# Substitutions in a minibinder against a Zophobas morio methyltransferase-like protein

The target is the juvenile hormone acid O-methyltransferase-like protein of Zophobas morio.

Target sequence: MRNIFTLLKPGGNLFASVIVDSALFEICDNMTKKQKWPPAMVHFKINPYRGVDKPEAKLRFFLEQAGFDVQFCKFEERTYIFDGFRHFLDFALAIVPVLNVASQNKQVQFVEDFTRETRNADKLSIKKSGGGEKVVMSYSVLVVCASRA

Starting binder: SRERRRLIRESRRLAGEIEAGREVPAEEIEQLMRDMARYASENPDHGLDFQLYLARLGLEAAGSSAPRQTVAKALFEAAARHLS

Here is the predicted structure of the unmutated complex.
């Protein structure tokens, strides 16, 4: 099972969470729209619930059609805090596909553009704290608990 | 807890191996990720779940061993920091 359904309860219960949207996805979109990077170089596999109206209703319906009794299915807004801008960049850039296949010159250009779009993203805040920076990242999640009927 | 401290220690060790240029076998990467997932299920932790989810996306996007090592190192560094 993919990590989006990593929480399983004994006795046939499904407990899972799925990240629907995040500031990282916003940044990657802007890399394509504003900085003209090809979508194949900056995008992850599309989450089927991103951009969906009432994504919790869509997931509940899918599970009910699959024979689950759904105890709850919620759509939640959350934040994650990176303890430093360098820490955010190191994590985010490590998981973006372009850096795996791009030439050194393209990697440098990508990092410059990515850093610029990070500063422009609506779902991401950079806050000074003491001698360092904290990066507050907004994301949304579907949380579900269900059991086999 | 003892498992929390073990996860921190193992994350730092494996991240250090990768930083030193040594390849960590894929099975070791996957096992530590499974241990983290189990820990997060037994000790609910939104931050660890977030890191694991994004790392899985990165591993799925990686086409070869070297990019997977890069993703794993980033995950283990972030997880060790988070759990500390």
């Amino acid at each position: 099972m993919r990590n989006i359904f990593t929480l399983l309860k004994p006795g046939g219960n499904l407990f899972a969470s799925v990240i629907v949207d995040s500031a990282l996805f916003e940044i990657c979109d802007n890399m394509t729209k504003k900085q003209k990077w090809p979508p194949a170089m900056v995008h992850f596999k599309i989450n089927p619930y991103r951009g969906v109206d009432k994504p919790e209703a869509k997931l509940r319906f899918f599970l009910e059609q699959a024979g689950f009794d759904v105890q709850f299915c919620k759509f939640e807004e959350r934040t994650y805090i990176f303890d430093g801008f360098r820490h955010f960049l190191d994590f985010a850039l490590a998981i973006v596909p372009v850096l795996n296949v791009a030439s050194q010159n393209k990697q440098v250009q990508f990092v410059e553009d990515f850093t610029r779009e990070t500063r422009n993203a609506d779902k991401l805040s950079i806050k000074k704290s003491g001698g360092g920076e904290k990066v507050v990242m907004s994301y949304s999640v579907l949380v579900v608990c269900a059991s086999r009927a | 807890s003892r498992e929390r401290r073990r996860l921190i220690r193992e994350s730092r060790r494996l991240a250090g191996e990768i930083e030193a240029g040594r390849e960590v076998p894929a099975e070791e990467i996957e096992q530590l990720m499974r241990d983290m997932a189990r820990y997060a299920s037994e000790n609910p932790d939104h931050g660890l779940d977030f890191q694991l989810y994004l790392a899985r996306l990165g591993l799925e996007a990686a086409g070869s061993s070297a990019p997977r090592q890069t993703v794993a190192k980033a995950l283990f560094e972030a997880a060790a920091r988070h759990l500390s």

All structures here are computed, as is every verdict on whether binding rises, falls or holds; nothing is measured.

## Around target Tyr80, Phe91 and His87

The first variant puts alanine in place of binder Ser41, which has no stable target contact, and asparagine in place of Gln51, which lies against target Tyr80 and hydrogen-bonds to it. In silico, the pair should sharply lower affinity relative to the starting design, our initial baseline. No reliable bound structure emerges. The shorter asparagine may fall short of Tyr80, but the two effects cannot be separated.

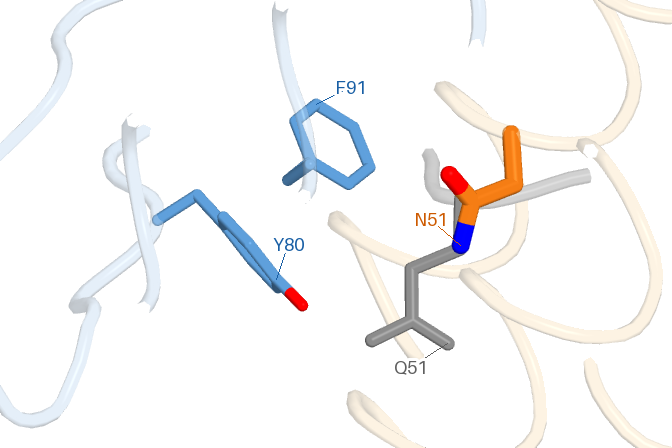
Asparagine in place of Gln51 near target Tyr80 and Phe91, with the old side chain gray, the new one orange and target residues blue. Throughout, dashed lines are the polar contacts of just the one model drawn; the discussion ignores those that don't recur across predictions.

Next come valine in place of binder Ala74, which touches target Phe91, and glycine in place of Arg81, which leans on and hydrogen-bonds to target His87. Together they seem to hurt predicted binding badly. The binder's placement becomes uncertain. Both residues favor helices less than those they replace, and glycine cannot reach His87, so either could be responsible.

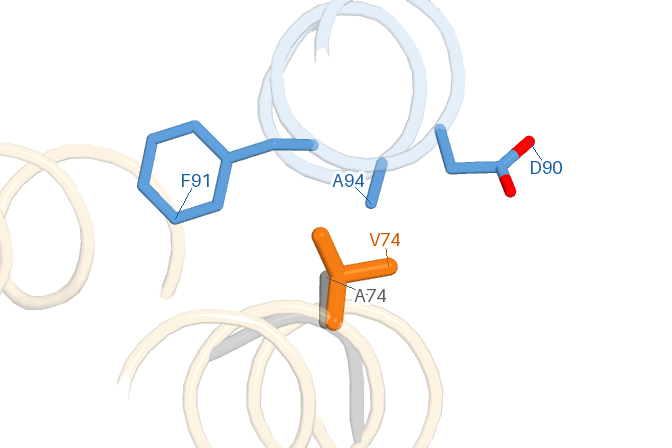
Valine in place of Ala74, overlaid on the baseline pose near target Asp90, Phe91 and Ala94.

## Beside the target strand at Ser17 to Ile19

Leucine goes in place of binder Arg56, a helix 3 residue without a consistent target partner. This binder is predicted to engage the target far less tightly than the baseline does. It yields no trustworthy complex, and the contacts do not explain why.

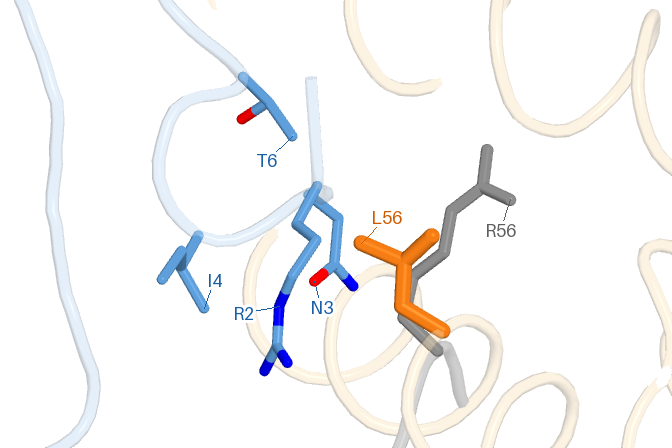
Leucine in place of Arg56, overlaid on the baseline pose near target Arg2, Asn3, Ile4 and Thr6.

Glutamine goes in place of binder Tyr53, which rests against target Val18 and Ile19. After this substitution, the model suggests tighter binding, and the variant becomes the baseline. Gln53 keeps those contacts and hydrogen-bonds to the backbone of target Ser17 and Ile19. Its amide can both donate and accept, which probably suits exposed strand backbone. Binder Asp49 also gains a hydrogen bond to target Ser17, while target Phe91 gains contact with binder Gln51 and loses it with Ala74.

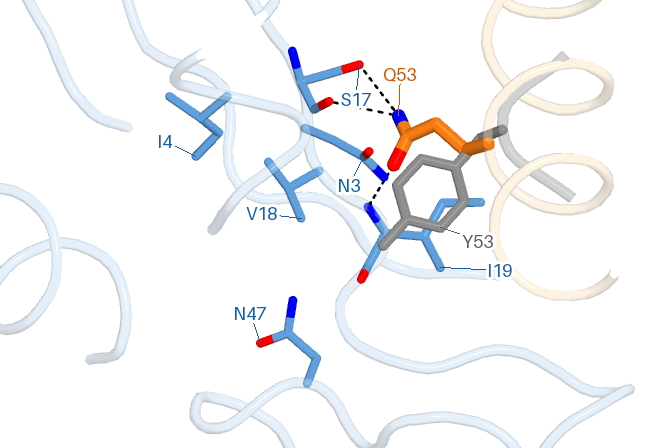
Glutamine in place of Tyr53 beside target Ser17, Val18 and Ile19.

## Around target Ala94 to Asn100

Leucine goes in place of binder Val71, a helix 4 residue touching target Ile95. Computationally, this should greatly lower affinity. Leu71 reaches target Ala94 as well as Ile95, so added contact is no guarantee of a better fit. The site may lack room for a longer side chain.

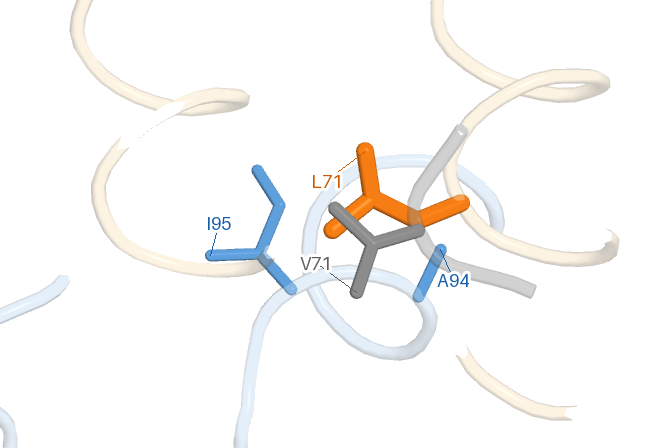
Leucine in place of Val71 beside target Ala94 and Ile95.

Asparagine goes in place of binder Pro67, which sits against target Asn100. The substitution seems not to matter for predicted binding, and the baseline stays. Asn67 hydrogen-bonds to Asn100, apparently an even trade for the proline contact.

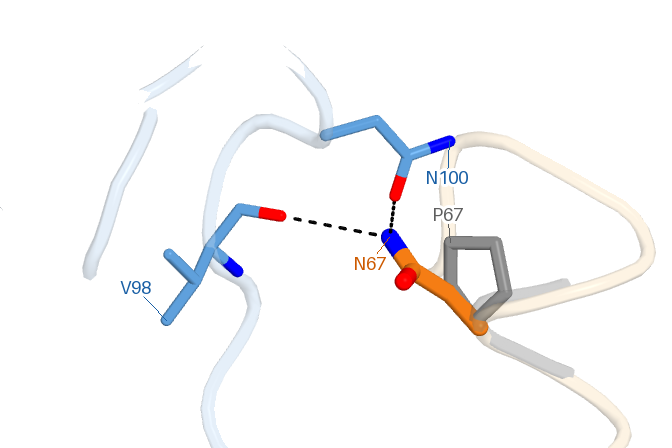
Asparagine in place of Pro67 near target Val98 and Asn100.

## Along binder helix 3

One variant combines glutamine in place of binder His46, which contacts and hydrogen-bonds to target Arg78, with tryptophan in place of Gly58, which only grazes target Phe44 and Ile95. In the model it engages the target much less tightly than the baseline. No dependable pose is found. An indole ring may not fit where glycine sat, although neither substitution is tested alone.

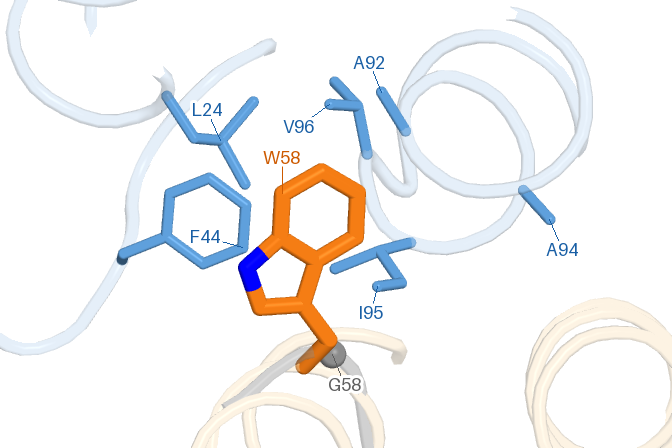
Tryptophan in place of Gly58, overlaid on the baseline pose near target Phe44, Ile95 and Val96.

Leucines go in place of binder Glu60, which brushes target Lys45, and Ala61, which touches target Pro97. After both substitutions, binding is expected to be far looser. The complex cannot be modelled with confidence. Crowding at Pro97 and loss of a negative charge near Lys45 are both plausible causes.

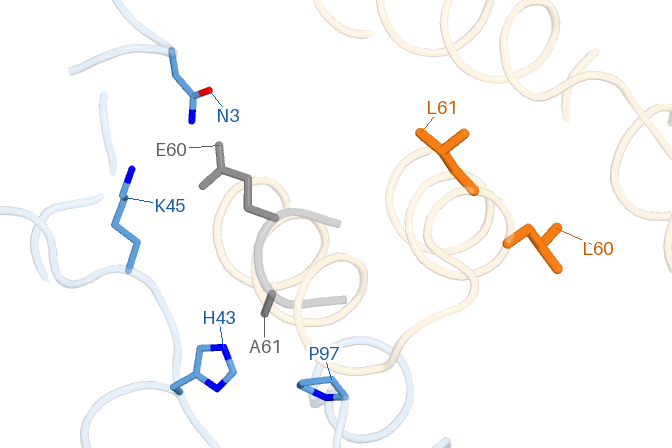
Leucines in place of Glu60 and Ala61, overlaid on the baseline pose near target Lys45 and Pro97.

Glutamate goes in place of binder Gln53, the partner of the target backbone at Ser17 and Ile19. In silico, it should strongly lower affinity. Glu53 still touches target Val18 and Ile19, but the backbone hydrogen bonds vanish, as does the bond from binder Asp49 to Ser17. A new salt bridge between binder Glu60 and target Lys45 does not compensate. Glutamate has nearly glutamine's shape, so the likely problems are its charge and its inability to donate a hydrogen bond.

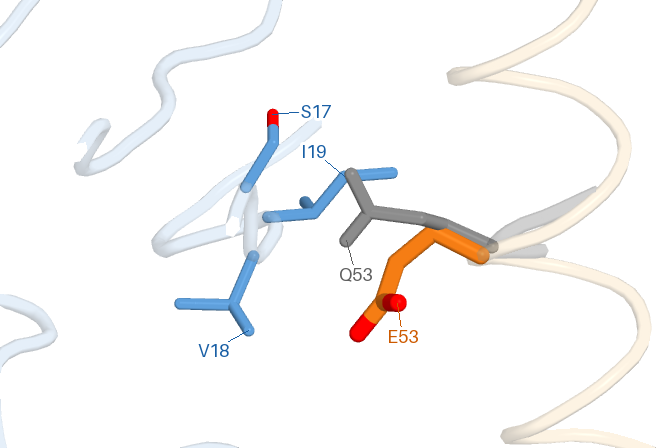
Glutamate in place of Gln53 beside target Ser17, Val18 and Ile19.

## Around target Ile95 and Leu24

Lysine goes in place of binder Val71, the neighbor of target Ile95. It seems to hurt computed binding severely. Lys71 hydrogen-bonds to the backbone of target Ala94 but gives up Ile95. Elsewhere, binder Ser41 meets target Phe15 and binder Asp49 pairs with target Arg78, while binder Gln51 and Ala78 leave target Phe91 and binder Leu54 leaves target Leu24. As with leucine, a longer side chain may disturb how the helices settle.

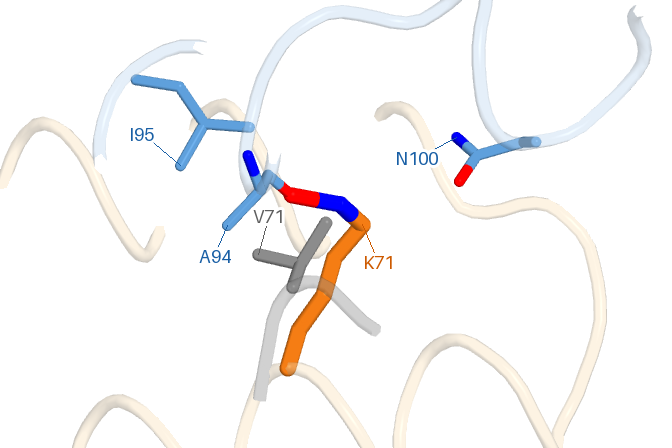
Lysine in place of Val71 near target Ala94, Ile95 and Asn100.

Tyrosine goes in place of binder Leu54, nestled among target Ile19, Leu24, Phe91 and Ile95, together with methionine in place of Leu75, which just skims Phe91. This binder is predicted to hold the target far less tightly than the baseline. Tyr54 adds target Met137 and a hydrogen bond to target Ser22, while Met75 makes no lasting contact. Phe91 gains binder Phe50 but loses Gln51 and Ala78. The rigid ring may distort the fit, though Met75 could also be responsible.

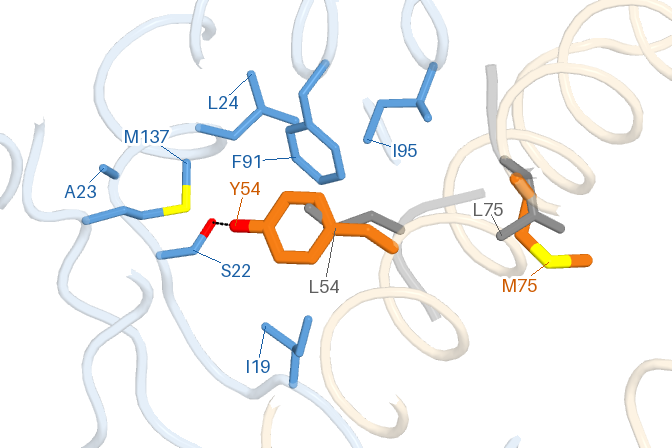
Tyrosine in place of Leu54 and methionine in place of Leu75, with target Ile19, Ser22, Leu24, Phe91, Ile95 and Met137.

## From target Ser17 to Arg78 and Phe91

Threonine goes in place of binder Gln53, which bonds to the target strand's backbone. After this substitution, the binder likely binds more loosely in the model. Thr53 retains target Val18 and Ile19 but is probably too short to make the hydrogen bonds. Binder Ser41 gains target Phe15 and binder Asp49 gains target Arg78, without making up the loss.

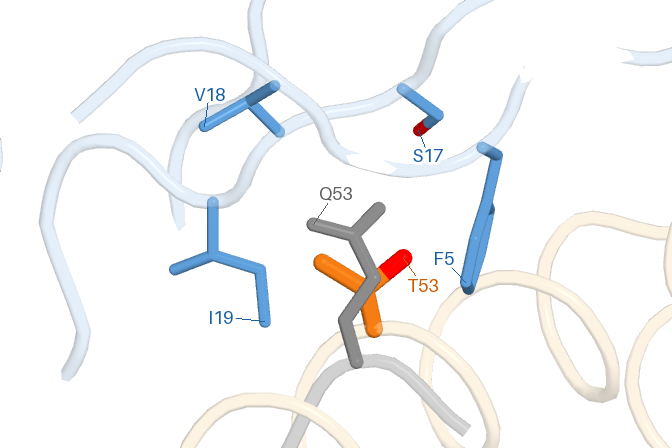
Threonine in place of Gln53 near target Ser17, Val18 and Ile19.

Asparagine goes in place of binder His46, the hydrogen-bonding neighbor of target Arg78. By calculation, this should not alter affinity, and histidine stays. Asn46 preserves both the contact and the bond, suggesting that the ring is dispensable.

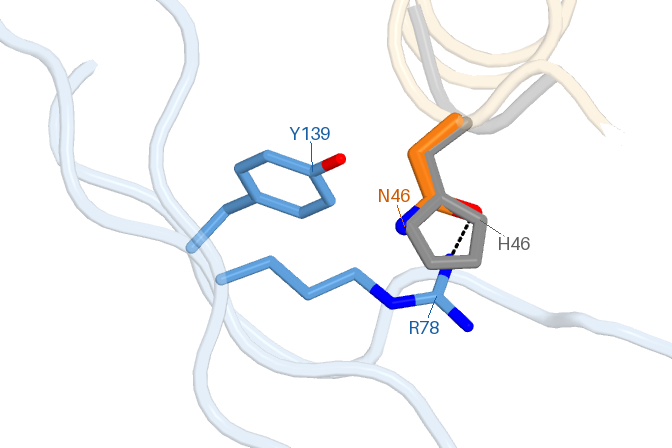
Asparagine in place of His46 near target Arg78 and Tyr139.

Methionine goes in place of binder Leu54, amid target Ile19, Leu24, Phe91 and Ile95. It seems to help predicted binding and is carried forward. Met54 keeps these neighbors except Ile95, and binder Asp49 forms a salt bridge with target Arg78. A flexible, unbranched chain may settle more easily here in this baseline, but the contacts do not clearly explain the gain.

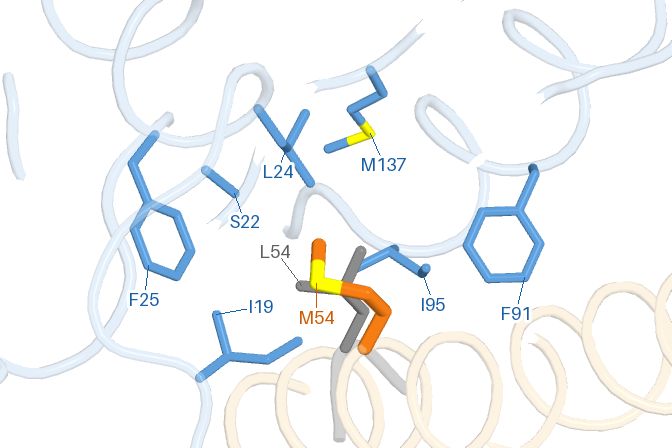
Methionine in place of Leu54 among target Ile19, Leu24, Phe91 and Ile95.

Glutamate goes in place of binder His46, still bonded to target Arg78. The modelled binder engages the target about as tightly as the baseline, which is kept. Glu46 forms a salt bridge with Arg78 but also lies close to target Glu76, so attraction and repulsion may cancel.

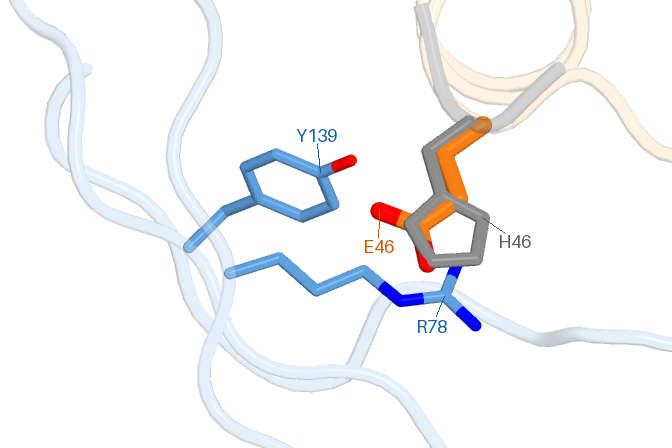
Glutamate in place of His46 near target Arg78 and Tyr139.

## The target's aromatic patch and neighboring loop

Leucine goes in place of binder Gln51, which touches and hydrogen-bonds to target Tyr80, and lysine in place of Pro67, next to target Asn100. After this pair, the binder is expected to bind tighter, and both enter the baseline. Leu51 lies against target Tyr80, Phe82 and Phe91, a natural setting for a nonpolar chain. Lys67 hydrogen-bonds to the backbone of target Ala94 and Val96. Binder His82 now bonds to Tyr80 and binder Phe50 reaches Phe82, while the salt bridge from binder Asp49 is lost. This variant cannot apportion the credit.

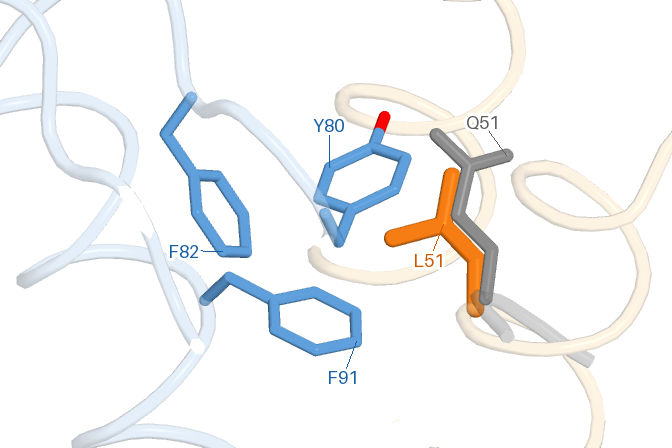
Leucine in place of Gln51 beside target Tyr80, Phe82 and Phe91.

Tyrosine goes in place of binder Ala74, which in this baseline touches target Phe91. In silico, affinity should not change, so alanine stays. Tyr74 contacts target Asp90 and Ala94 instead, suggesting that a large side chain can find room to the side without adding much.

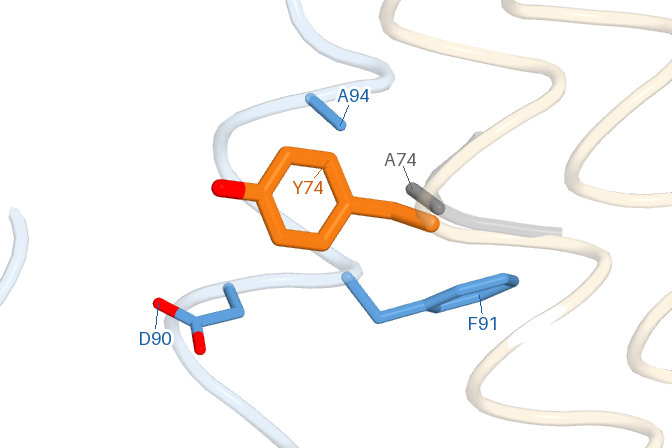
Tyrosine in place of Ala74 near target Asp90, Phe91 and Ala94.

Methionine goes in place of binder Lys67, which bonds to the target backbone at Ala94 and Val96. This seems not to matter for computed binding, and lysine stays. Met67 rests against target Pro97 and Asn100. The lysine's bonds thus appear replaceable, hinting that Leu51 matters more in the preceding pair, though it is never tested alone.

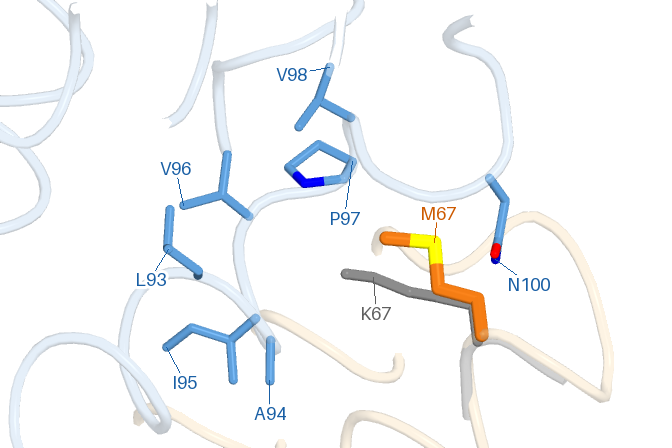
Methionine in place of Lys67 near target Ala94, Val96, Pro97 and Asn100.

Leucine returns in place of binder Met54, which touches target Ile19, Leu24 and Phe91. This binder is predicted to engage the target about as tightly as the baseline, so methionine remains. Leu54 adds target Phe25 and binder Arg81 bonds to target His87, while binder Phe50 loses target Phe82. Methionine's earlier advantage may depend on its surroundings, which now include Leu51.

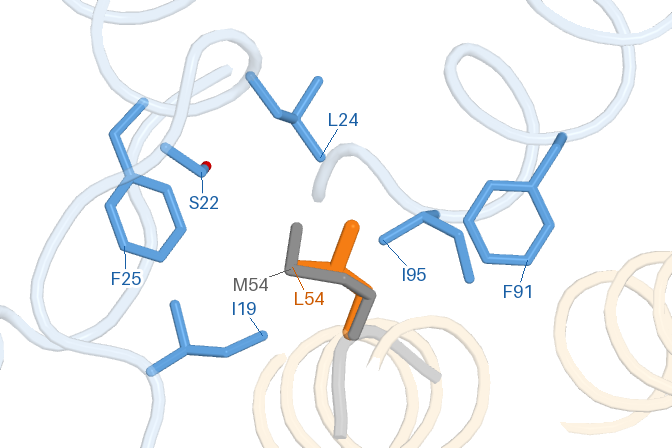
Leucine in place of Met54 among target Ile19, Leu24, Phe25 and Phe91.

## The resulting design

The best design carries Leu51, Gln53, Met54 and Lys67. It is predicted to bind far better than the starting binder, with a confidently modelled interface.

Final binder: SRERRRLIRESRRLAGEIEAGREVPAEEIEQLMRDMARYASENPDHGLDFLLQMARLGLEAAGSSAKRQTVAKALFEAAARHLS

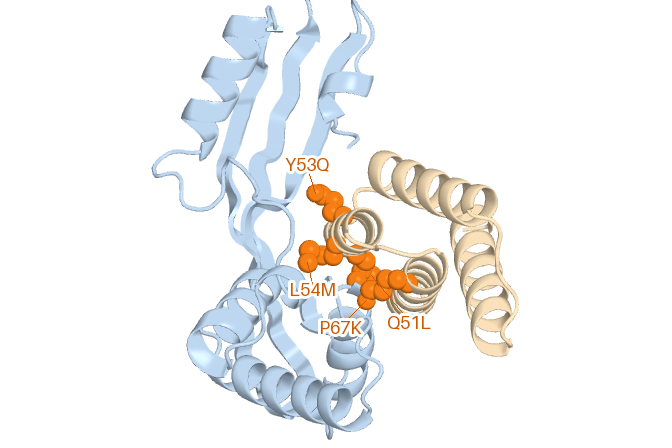
The final complex, with the target pale blue, the binder pale orange and side chains that differ from the start as orange spheres.

## What the target wants

The predictions favor a nonpolar face on binder helix 3. Phe50 and Leu51 cover target Tyr80 and Phe82, methionine or leucine at 54 meets target Ile19, Leu24 and Phe91, and Leu57 meets target Phe25 and Phe44. Phe50 and Leu57 are never varied, so their roles rest on structure alone. The clearest polar preference is glutamine at binder position 53, whose long, neutral amide reaches the target backbone at Ser17 and Ile19; tyrosine, threonine and glutamate all fare worse.

On binder helix 4, the predictions favor compact valine at 71, with Arg81 and His82 meeting target His87 and Tyr80. Position 46 accepts histidine, asparagine or glutamate, 74 accepts alanine or tyrosine, and 67 tolerates varied chemistry.

The predictions argue against leucine or lysine at binder position 71 and leucine at 56. Bulk at 58 or 61, tyrosine at 54, asparagine at 51, valine at 74 and glycine at 81 are also suspect, though each appears only alongside another substitution.